The starting design is a nanobody (VHH) directed against the glutathione S-transferase GST-4.5 from Rhodobacterales. It sits on a patch where target helices run out into loops, and all three of its complementarity-determining regions (CDRs) take part. The complexes described here are computer models, and every binding outcome is a prediction drawn from them, not a measurement.

The target sequence is: MTARYRLHYAPDNASLVIRLALEELGVAYETVLVDRRARAQKSPAYLALNPAGLIPVLETPGGAVFETGAILLWLADRHGALAPAPDDPARGTLLKWLFFLSNTLHPAMRMIFYPDQYAGADIDAQARLRTHMQTEAARHLDTLEAAASAHPDLFSGTTPSVIGLYLGPALRWLALYPAGETGWFDLARWPVLQAMAQALETRASASTAARAEGLGSAPFTAPTPADPPEGAAL

The starting nanobody is: EVQLVESGGGVVQPGRSLRLSCAASGFSIRYHLMHWVRQAPGKGLEWIGNIYHDGETEYNPSLKSLVTISRDDSTNTLYLQMNSLRAEDTAIYYCARGPLTKSFKAYWGKGTLVTVSS

In silico complex, binder last:
């Protein structure tokens, strides 16, 4: 039977979030490796799917969807799991924390990882941006820690929503990137998020993703650099 | 409270058609993934098909030509149309809401019995 979904991915990239969601949903999908070393995400074929040239893209029977948060919400609504439905009283709370992850936390993380893409070529400006955004990311994690305490169902690691499936990988990336400059990040500072991530990484979805992308046995709480069977994380 | 109540089962002759209903309450069917599943005597559960929130359907390939799933959002009711019924279609028919994986607890109806017999 032909898979209904095709996930365009690179190891240990934002596509990991979508792989976890697809695995939790138990839906058929195939993967298409994006060769980052060859800059395949900037190829004409890929740009026809996502004009931003970023990973991930999910091809669906109705067309390609891009933006990690949009794909998550689209999948959750289509399959009736991982998020409160539009008629659920908790829907607004889900939306605000999903968009906090997409619009506030994740952009701060990208500025830490790729300051040249935001500050331009000036090395001193890049260093100032990275340092400032490390402080801001920590503040955002304080906000998320409080939210997880207030909304344990949405931030559950044992019955996960799109929130946890996005945040688990985010915590991984903050611990790993950029290499040699992660001393500011200590997951133990956020014990509710740590407990959520610990529960998430024992799930079958996490085990499957870790094998497929070389993420190690504790991919979110004690991450090691990806050692994937194919492709490259950077 | 989420409730699903199937109806329309009974004894029907081979070759005839039958439409089953699933009345939903406690939620709006229009926003949810819904399934039909059956269990023949002494057999495991067999997935018949689903309907997505946008109205798109999928079917078990072995049953695709014989069944149609639809819904009426105004009455909050899911339907299964079965055609050209055979003795092997004798089963308890269930509707369910949500993904049918062990990661999630789907909501199930009580089932309605269909007996295809001369």
């Amino acid at each position: 039977m032909t898979a209904r979904y095709r996930l365009h991915y690179a190891p240990d990239n934002a596509s990991l979030v979508i792989r976890l969601a697809l695995e939790e949903l138990g839906v058929a999908y195939e993967t298409v490796l994006v060769d980052r070393r060859a800059r395949a995400q900037k190829s004409p074929a890929y740009l026809a799917l996502n004009p931003a040239g970023l990973i991930p893209v999910l091809e669906t029977p109705g067309g390609a969807v891009f933006e990690t948060g949009a794909i998550l919400l689209w999948l959750a609504d289509r399959h009736g799991a991982l998020a409160p439905a539009p008629d659920d009283p908790a829907r607004g709370t889900l939306l605000k924390w999903l968009f906090f992850l997409s619009n506030t936390l994740h952009p701060a993380m990208r500025m830490i990882f790729y300051p040249d893409q935001y500050a331009g070529a000036d090395i001193d400006a890049q260093a100032r941006l990275r340092t400032h955004m490390q402080t801001e990311a920590a503040r955002h994690l304080d906000t998320l820690e409080a939210a997880a305490s207030a909304h344990p169902d949405l931030f559950s690691g044992t019955t996960p929503s799109v929130i946890g499936l996005y945040l688990g990988p985010a915590l991984r990336w903050l611990a790993l990137y950029p290499a040699g400059e992660t001393g500011w990040f200590d997951l133990a500072r956020w014990p509710v998020l740590q407990a959520m991530a610990q529960a998430l990484e024992t799930r079958a979805s996490a085990s499957t993703a870790a094998r497929a992308e070389g993420l190690g046995s504790a991919p979110f709480t004690a991450p090691t650099p990806a050692d994937p069977p194919e492709g490259a994380a950077l | 409270e989420v409730q699903l109540v199937e109806s329309g089962g009974g004894v029907v002759q081979p070759g005839r058609s039958l439409r089953l209903s699933c009345a939903a309450s406690g939620f709006s069917i229009r926003y949810h993934l819904m399934h039909w599943v059956r269990q023949a005597p002494g057999k495991g559960l067999e997935w018949i098909g689903n309907i997505y929130h946008d109205g798109e359907t999928e079917y078990n390939p072995s049953l695709k030509s014989l069944v149609t799933i639809s819904r009426d959002d105004s009455t909050n009711t899911l339907y299964l149309q079965m055609n050209s019924l055979r003795a092997e279609d004798t089963a308890i028919y269930y509707c369910a809401r949500g993904p049918l994986t062990k990661s999630f607890k789907a909501y199930w109806g009580k089932g309605t019995l269909v007996t295809v017999s001369s």

Residues are numbered sequentially along each chain, not by an antibody scheme. In CDR1, the backbone of S28 hydrogen bonds to target D87, Y31 lies against target P86 and D87, and L33 rests on target H79. In CDR2, Y52 contacts target R78 and H79, and H53 contacts target D77 and R78. The same loop forms salt bridges from D54 to target R78, from E58 to target R4, and from E56 to both arginines. In CDR3, P99 meets target A81, while F104 settles against target E24, A81 and L82. Each variant is made from, and compared with, the best design so far, called the parent. All mutations are in the nanobody.

Y31H+L33F changes the CDR1 tyrosine lying against target P86 and D87 and the leucine resting on target H79. The variant ranks far worse than the parent. The model cannot place it reliably on the target, so there are no new contacts to interpret. A smaller, more polar ring at 31 or extra bulk at 33 could each spoil the fit.

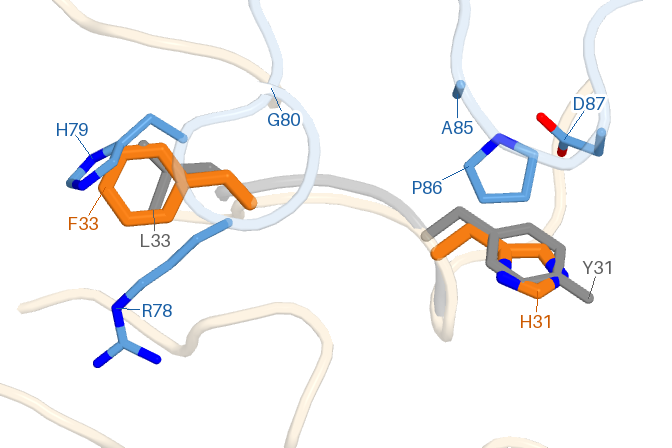
Y31H+L33F near target H79, P86 and D87, with old side chains in gray, new ones in orange and target residues in blue. These views use one predicted model apiece and draw its polar contacts as dashes; the description keeps to bonds found in a majority of the models.

Y52F removes the hydroxyl from the CDR2 ring that contacts target R78 and H79. Predicted affinity is essentially unchanged, and the parent is retained. The phenylalanine still lies against R78 and touches target R4 in place of H79. This suggests that the hydroxyl adds little to what the ring already provides.

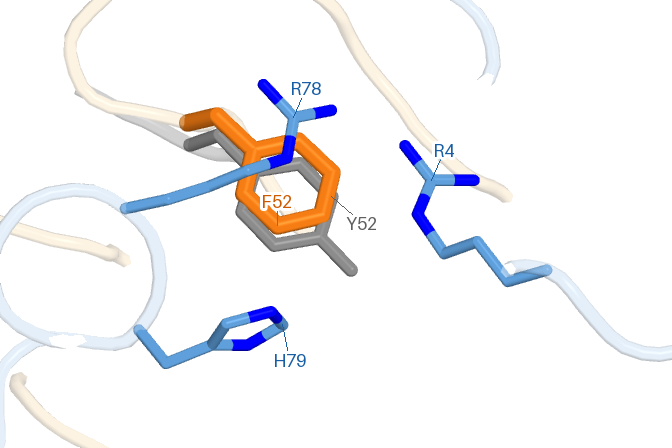
Y52F with target R4, R78 and H79.

F27K puts a lysine in place of a CDR1 phenylalanine that only grazes target D87. By the model, this variant is less likely to bind. Despite the nearby acid, the lysine finds no lasting partner on the target, and the neighboring S28 loses its backbone hydrogen bond to D87. The phenylalanine may serve mainly to support the shape of CDR1.

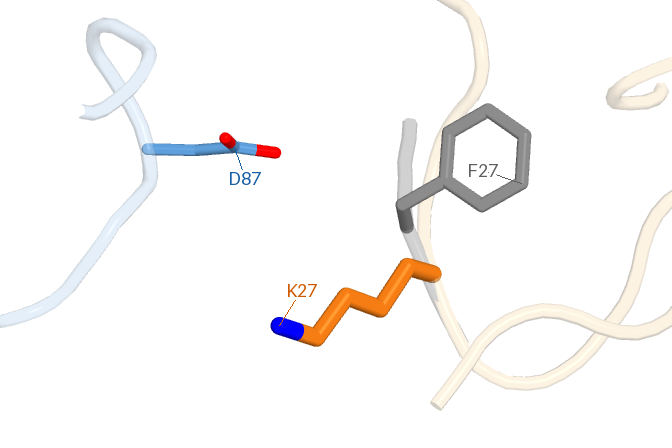
F27K beside target D87.

In CDR2, H53N replaces the histidine that leans on target D77 and R78. Predicted affinity increases, and the variant becomes the parent. The asparagine hydrogen bonds to the backbone of D77, probably because its short amide suits a backbone group exposed near the end of a helix. Farther away, binder H32 gains a hydrogen bond to target D87 and binder P99 comes against target G80, which suggests that the nanobody as a whole seats better.

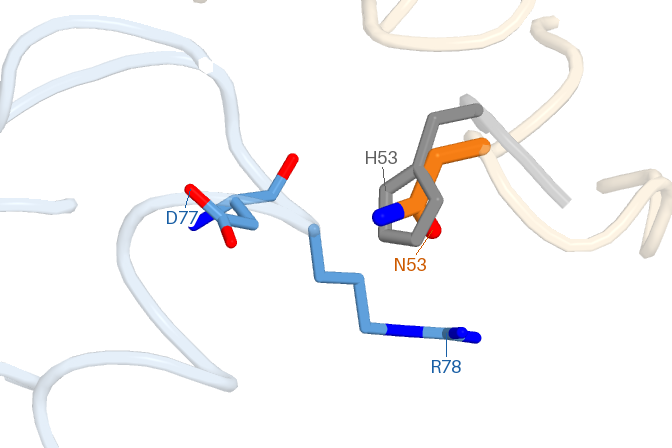
H53N with target D77 and R78.

S28I+S103N alters the CDR1 serine whose backbone bonds to target D87 and a CDR3 serine that just brushes target E24. The pair outperforms the parent in silico, and both mutations are carried forward with H53N. I28 keeps the backbone bond and also packs against D87, while N103 hydrogen bonds to the backbone of E24. Both larger side chains appear to reach surface that serine could not, although their contributions cannot be separated here.

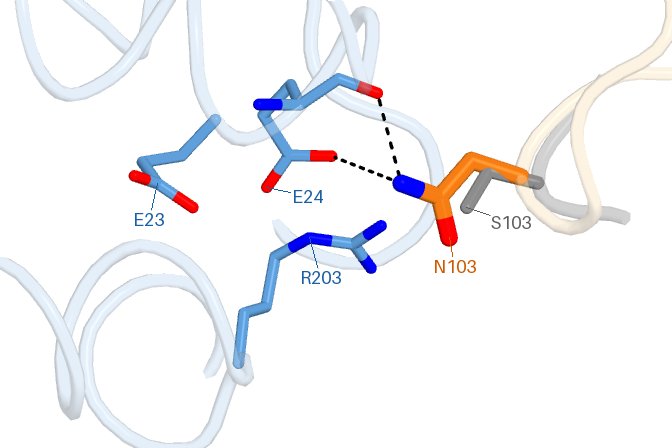
S103N with target E23, E24 and R203.

T101S+N103S trims a CDR3 threonine in marginal contact with target L25 and restores serine where asparagine bonds to the backbone of target E24. The combination is predicted to be harmless but no improvement, so the parent stands. S101 makes no consistent contact, and S103 hardly reaches E24. The asparagine's bond therefore seems dispensable in this setting. That hints at I28 as the source of the preceding gain, but the simultaneous change at 101 leaves the matter open.

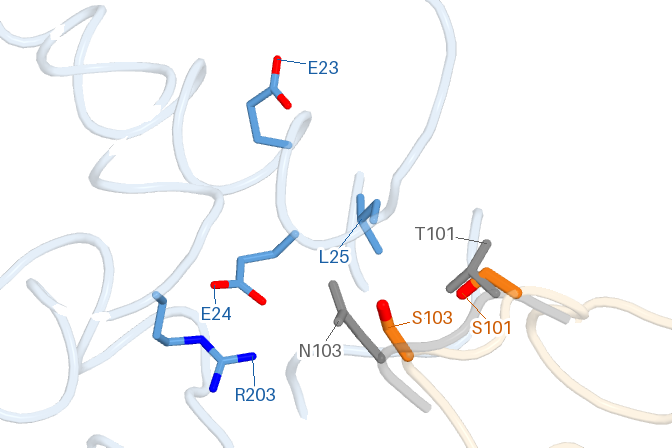
T101S+N103S with target E23, E24, L25 and R203.

H32Y+L33Y places tyrosines at adjacent CDR1 positions, where the histidine hydrogen bonds to and rests against target D87 and the leucine contacts target H79. This variant ranks worse. Y32 retains both kinds of contact with D87 and extends to target A85, Y33 stays on H79, and binder Y52 now touches H79 too. These contacts do not explain the decline, and they show that touching more of the target need not improve a prediction.

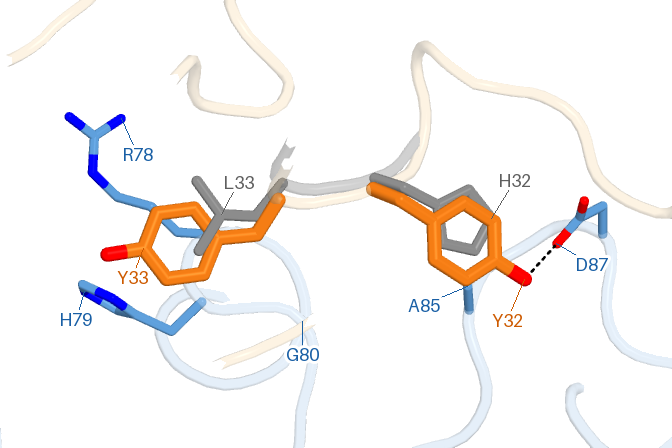
H32Y+L33Y with target H79, A85 and D87.

Y31T+G98K shortens the residue covering target P86 and D87 and adds a long, charged side chain to a CDR3 glycine that skims target H79 and G80. Predicted affinity falls sharply. No reliable bound arrangement emerges. Threonine may be too small to cover the proline as a ring does, or lysine may find no room at 98, and both could apply.

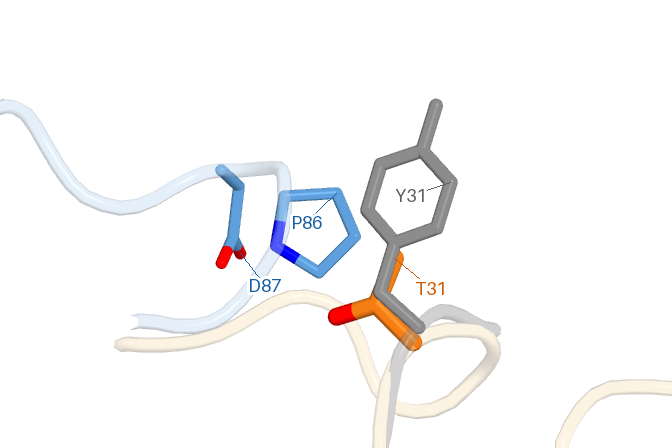
Y31T with target P86 and D87.

Y52F+A106P again removes the hydroxyl from Y52, which in this parent contacts target R4 and R78, and introduces proline at a CDR3 alanine with no regular target contact. The variant is more likely to bind, by the model, and both mutations pass into the new parent. F52 lies on R78 and P106 stays clear of the target, but binder T101 now hydrogen bonds to the backbone of target L25 and rests against target G26. Because Y52F alone was neutral, a plausible reading is that proline restricts CDR3 to a favorable shape. A106P is not tested alone, however, and the parent has changed since that comparison.

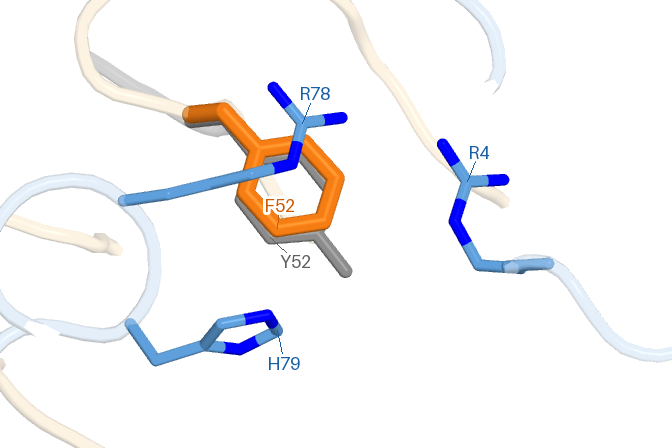
Y52F alongside target R4, R78 and H79.

I28L+H32F changes two partners of target D87: I28 packs against it and bonds to it through the backbone, and H32 hydrogen bonds to it. The pair is predicted to be harmful. L28 retains only a glancing contact with D87, while F32, whose ring cannot replace the histidine's hydrogen bond, lies against target G80 and A85. In CDR3, P99 loses its contact with G80, T101 its bond to the backbone of target L25, and N103 a bond to target E24. Loosening the hold on D87 may thus shift the whole interface.

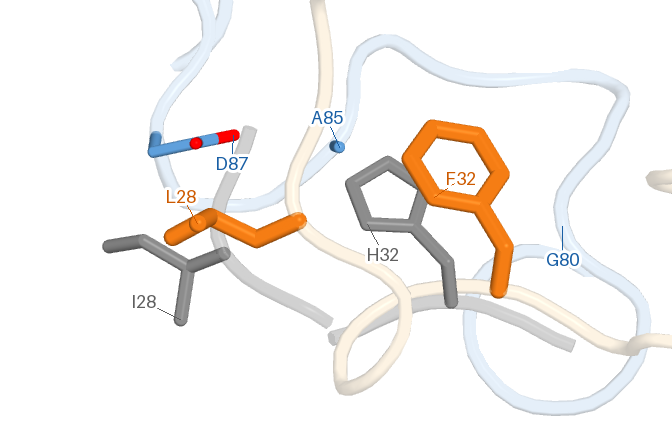
I28L+H32F with target G80, A85 and D87.

F27R+G98Q replaces the phenylalanine at the fringe of target D87 and the glycine lightly touching target H79 and G80. It underperforms the parent in silico by a wide margin. R27 does form a salt bridge with D87, and Q98 meets G80, but binder I28 no longer packs against D87 and binder P99 comes away from target G80 and A81. The new contacts seem to displace more useful ones, perhaps because a side chain at 98 props CDR3 off the surface.

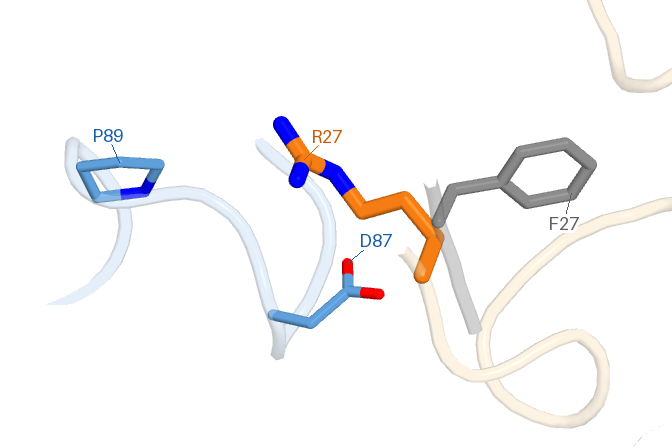
F27R with target D87 and P89.

P99A+F104V reduces the CDR3 proline that spans target H79, G80 and A81 and the phenylalanine nestled among target E24, L25, A81 and L82. Predicted affinity decreases. A99 makes a main-chain hydrogen bond with the backbone of G80, but V104 scarcely reaches A81, and binder T101 loses its hold on target L25 and G26. Added packing of binder H32 on target D87 and binder F52 on H79 does not compensate. Lost nonpolar coverage is the likely cause, though neither mutation can be singled out.

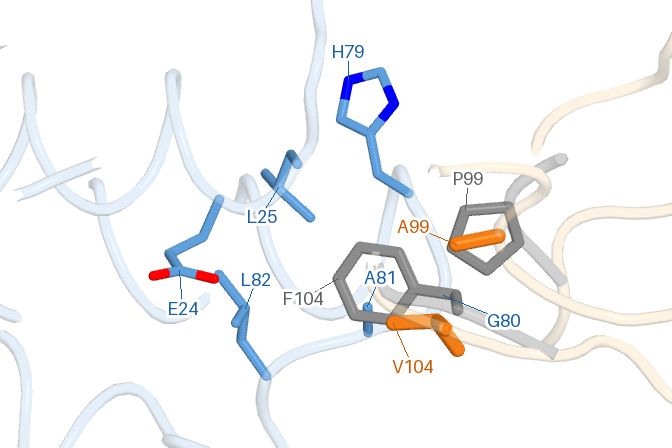
P99A+F104V with target E24, L25, H79, G80, A81 and L82.

F52L exchanges the ring lying on target R78 for a branched aliphatic side chain. The variant is much less likely to bind, by the model. Leucine still contacts R78, so the contacts alone do not account for the drop. Since tyrosine and phenylalanine both serve here, the position probably needs a flat aromatic face, which can stack with an arginine's charged group in a way that leucine cannot.

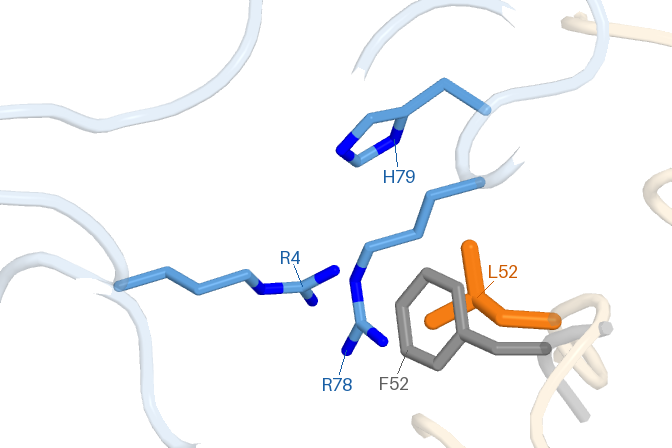
F52L with target R4, R78 and H79.

L33K+D54A puts a positive charge where leucine rests on target H79 and removes an aspartate that forms a salt bridge with target R78. Together they are predicted to be very harmful. K33 stays against H79 and even hydrogen bonds to it, whereas A54 has no stable contact with the target. Both mutations make the binder more positive near target R4 and R78, so poorer charge complementarity is a reasonable explanation. Binder T101 also slips off target G26.

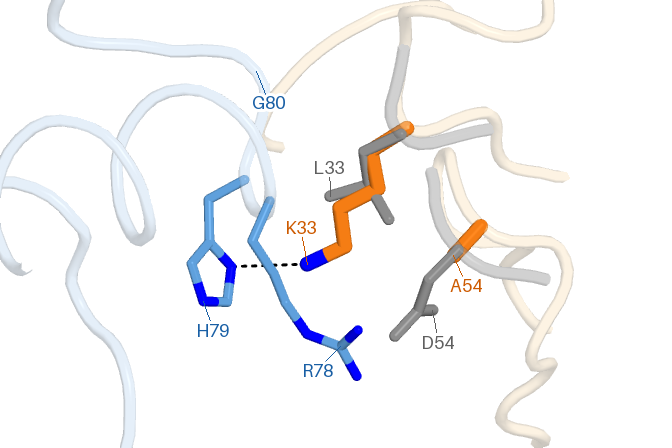
L33K+D54A with target R78, H79 and G80.

F27R now appears alone, again replacing the phenylalanine that grazes target D87. It ranks worse than the parent. The arginine only brushes target D87 and D88, and binder I28 loses its packing against D87. As with lysine at 27, the neighboring residue is disturbed, consistent with a structural role for the phenylalanine. The decline is smaller than for F27R+G98Q on the same parent, implying that G98Q adds harm in that pair.

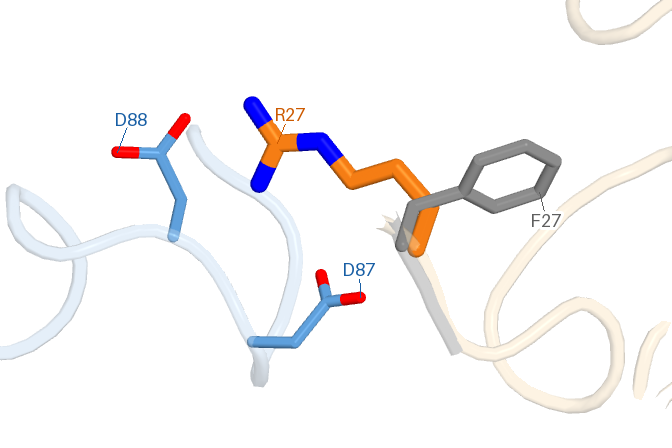
F27R with target D87 and D88.

I28N+Y31I makes a polar residue of the isoleucine that packs against and bonds to target D87, and an aliphatic one of the tyrosine covering target P86 and D87. In silico, the variant underperforms the parent. N28 is left with only slight contact to D87, while I31 still lies on P86 and D87 and binder T101 gains contact with target L25. The loss at 28 is the more visible explanation, but isoleucine may also be a poor substitute for the ring at 31.

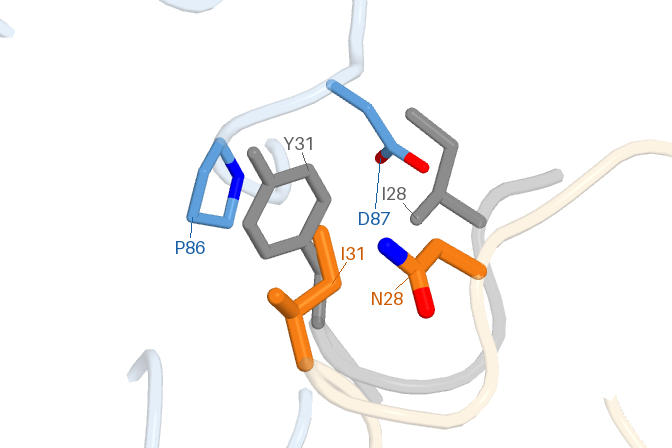
I28N+Y31I with target P86 and D87.

The best design overall is S28I+Y52F+H53N+S103N+A106P. It ranks far better than the starting nanobody, and its interface is modeled with confidence.

Its sequence is: EVQLVESGGGVVQPGRSLRLSCAASGFIIRYHLMHWVRQAPGKGLEWIGNIFNDGETEYNPSLKSLVTISRDDSTNTLYLQMNSLRAEDTAIYYCARGPLTKNFKPYWGKGTLVTVSS

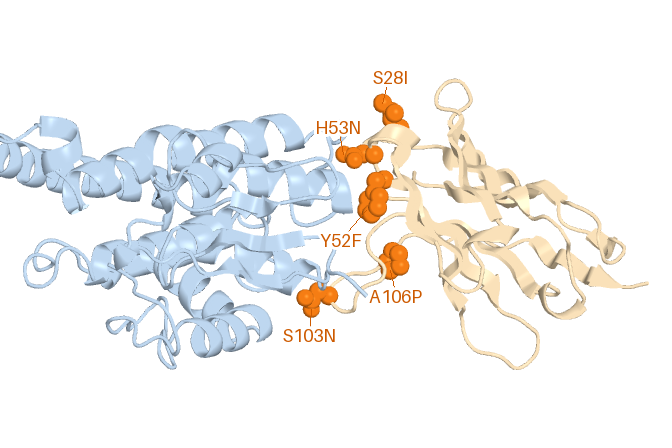
The whole final complex, with the target in pale blue, the binder in pale orange and the side chains that differ from the start as orange spheres.

On this target, the predictions favor a binder that meets R4 and R78 with acidic and aromatic side chains. Binder D54, E56 and E58 supply the salt bridges, and position 52 needs an aromatic ring, with no evident need for a hydroxyl. Asparagine at 53, the only mutation predicted to help on its own, bonds to the backbone of target D77. Around target H79, P86 and D87, the favored CDR1 has isoleucine at 28, tyrosine at 31, a hydrogen-bonding histidine at 32 and leucine at 33, with F27 apparently supporting the loop. The favored CDR3 keeps glycine at 98 and lays the nonpolar rings of P99 and F104 around target A81. Its small polar residues T101 and N103 reach the backbone of target L25 and E24, possibly aided by P106, although the bond from 103 appears optional. Many of these preferences rest on paired mutations and are correspondingly less certain.

The predictions disfavor a positive charge at 27, leucine at 52, a long side chain at 98, enlarging 32 and 33 together, shrinking 99 and 104 together, and making the surface near the target's arginines more positive. An added salt bridge or hydrogen bond is not enough by itself: the favored designs gain contacts while preserving the packing against target R78, A81 and D87.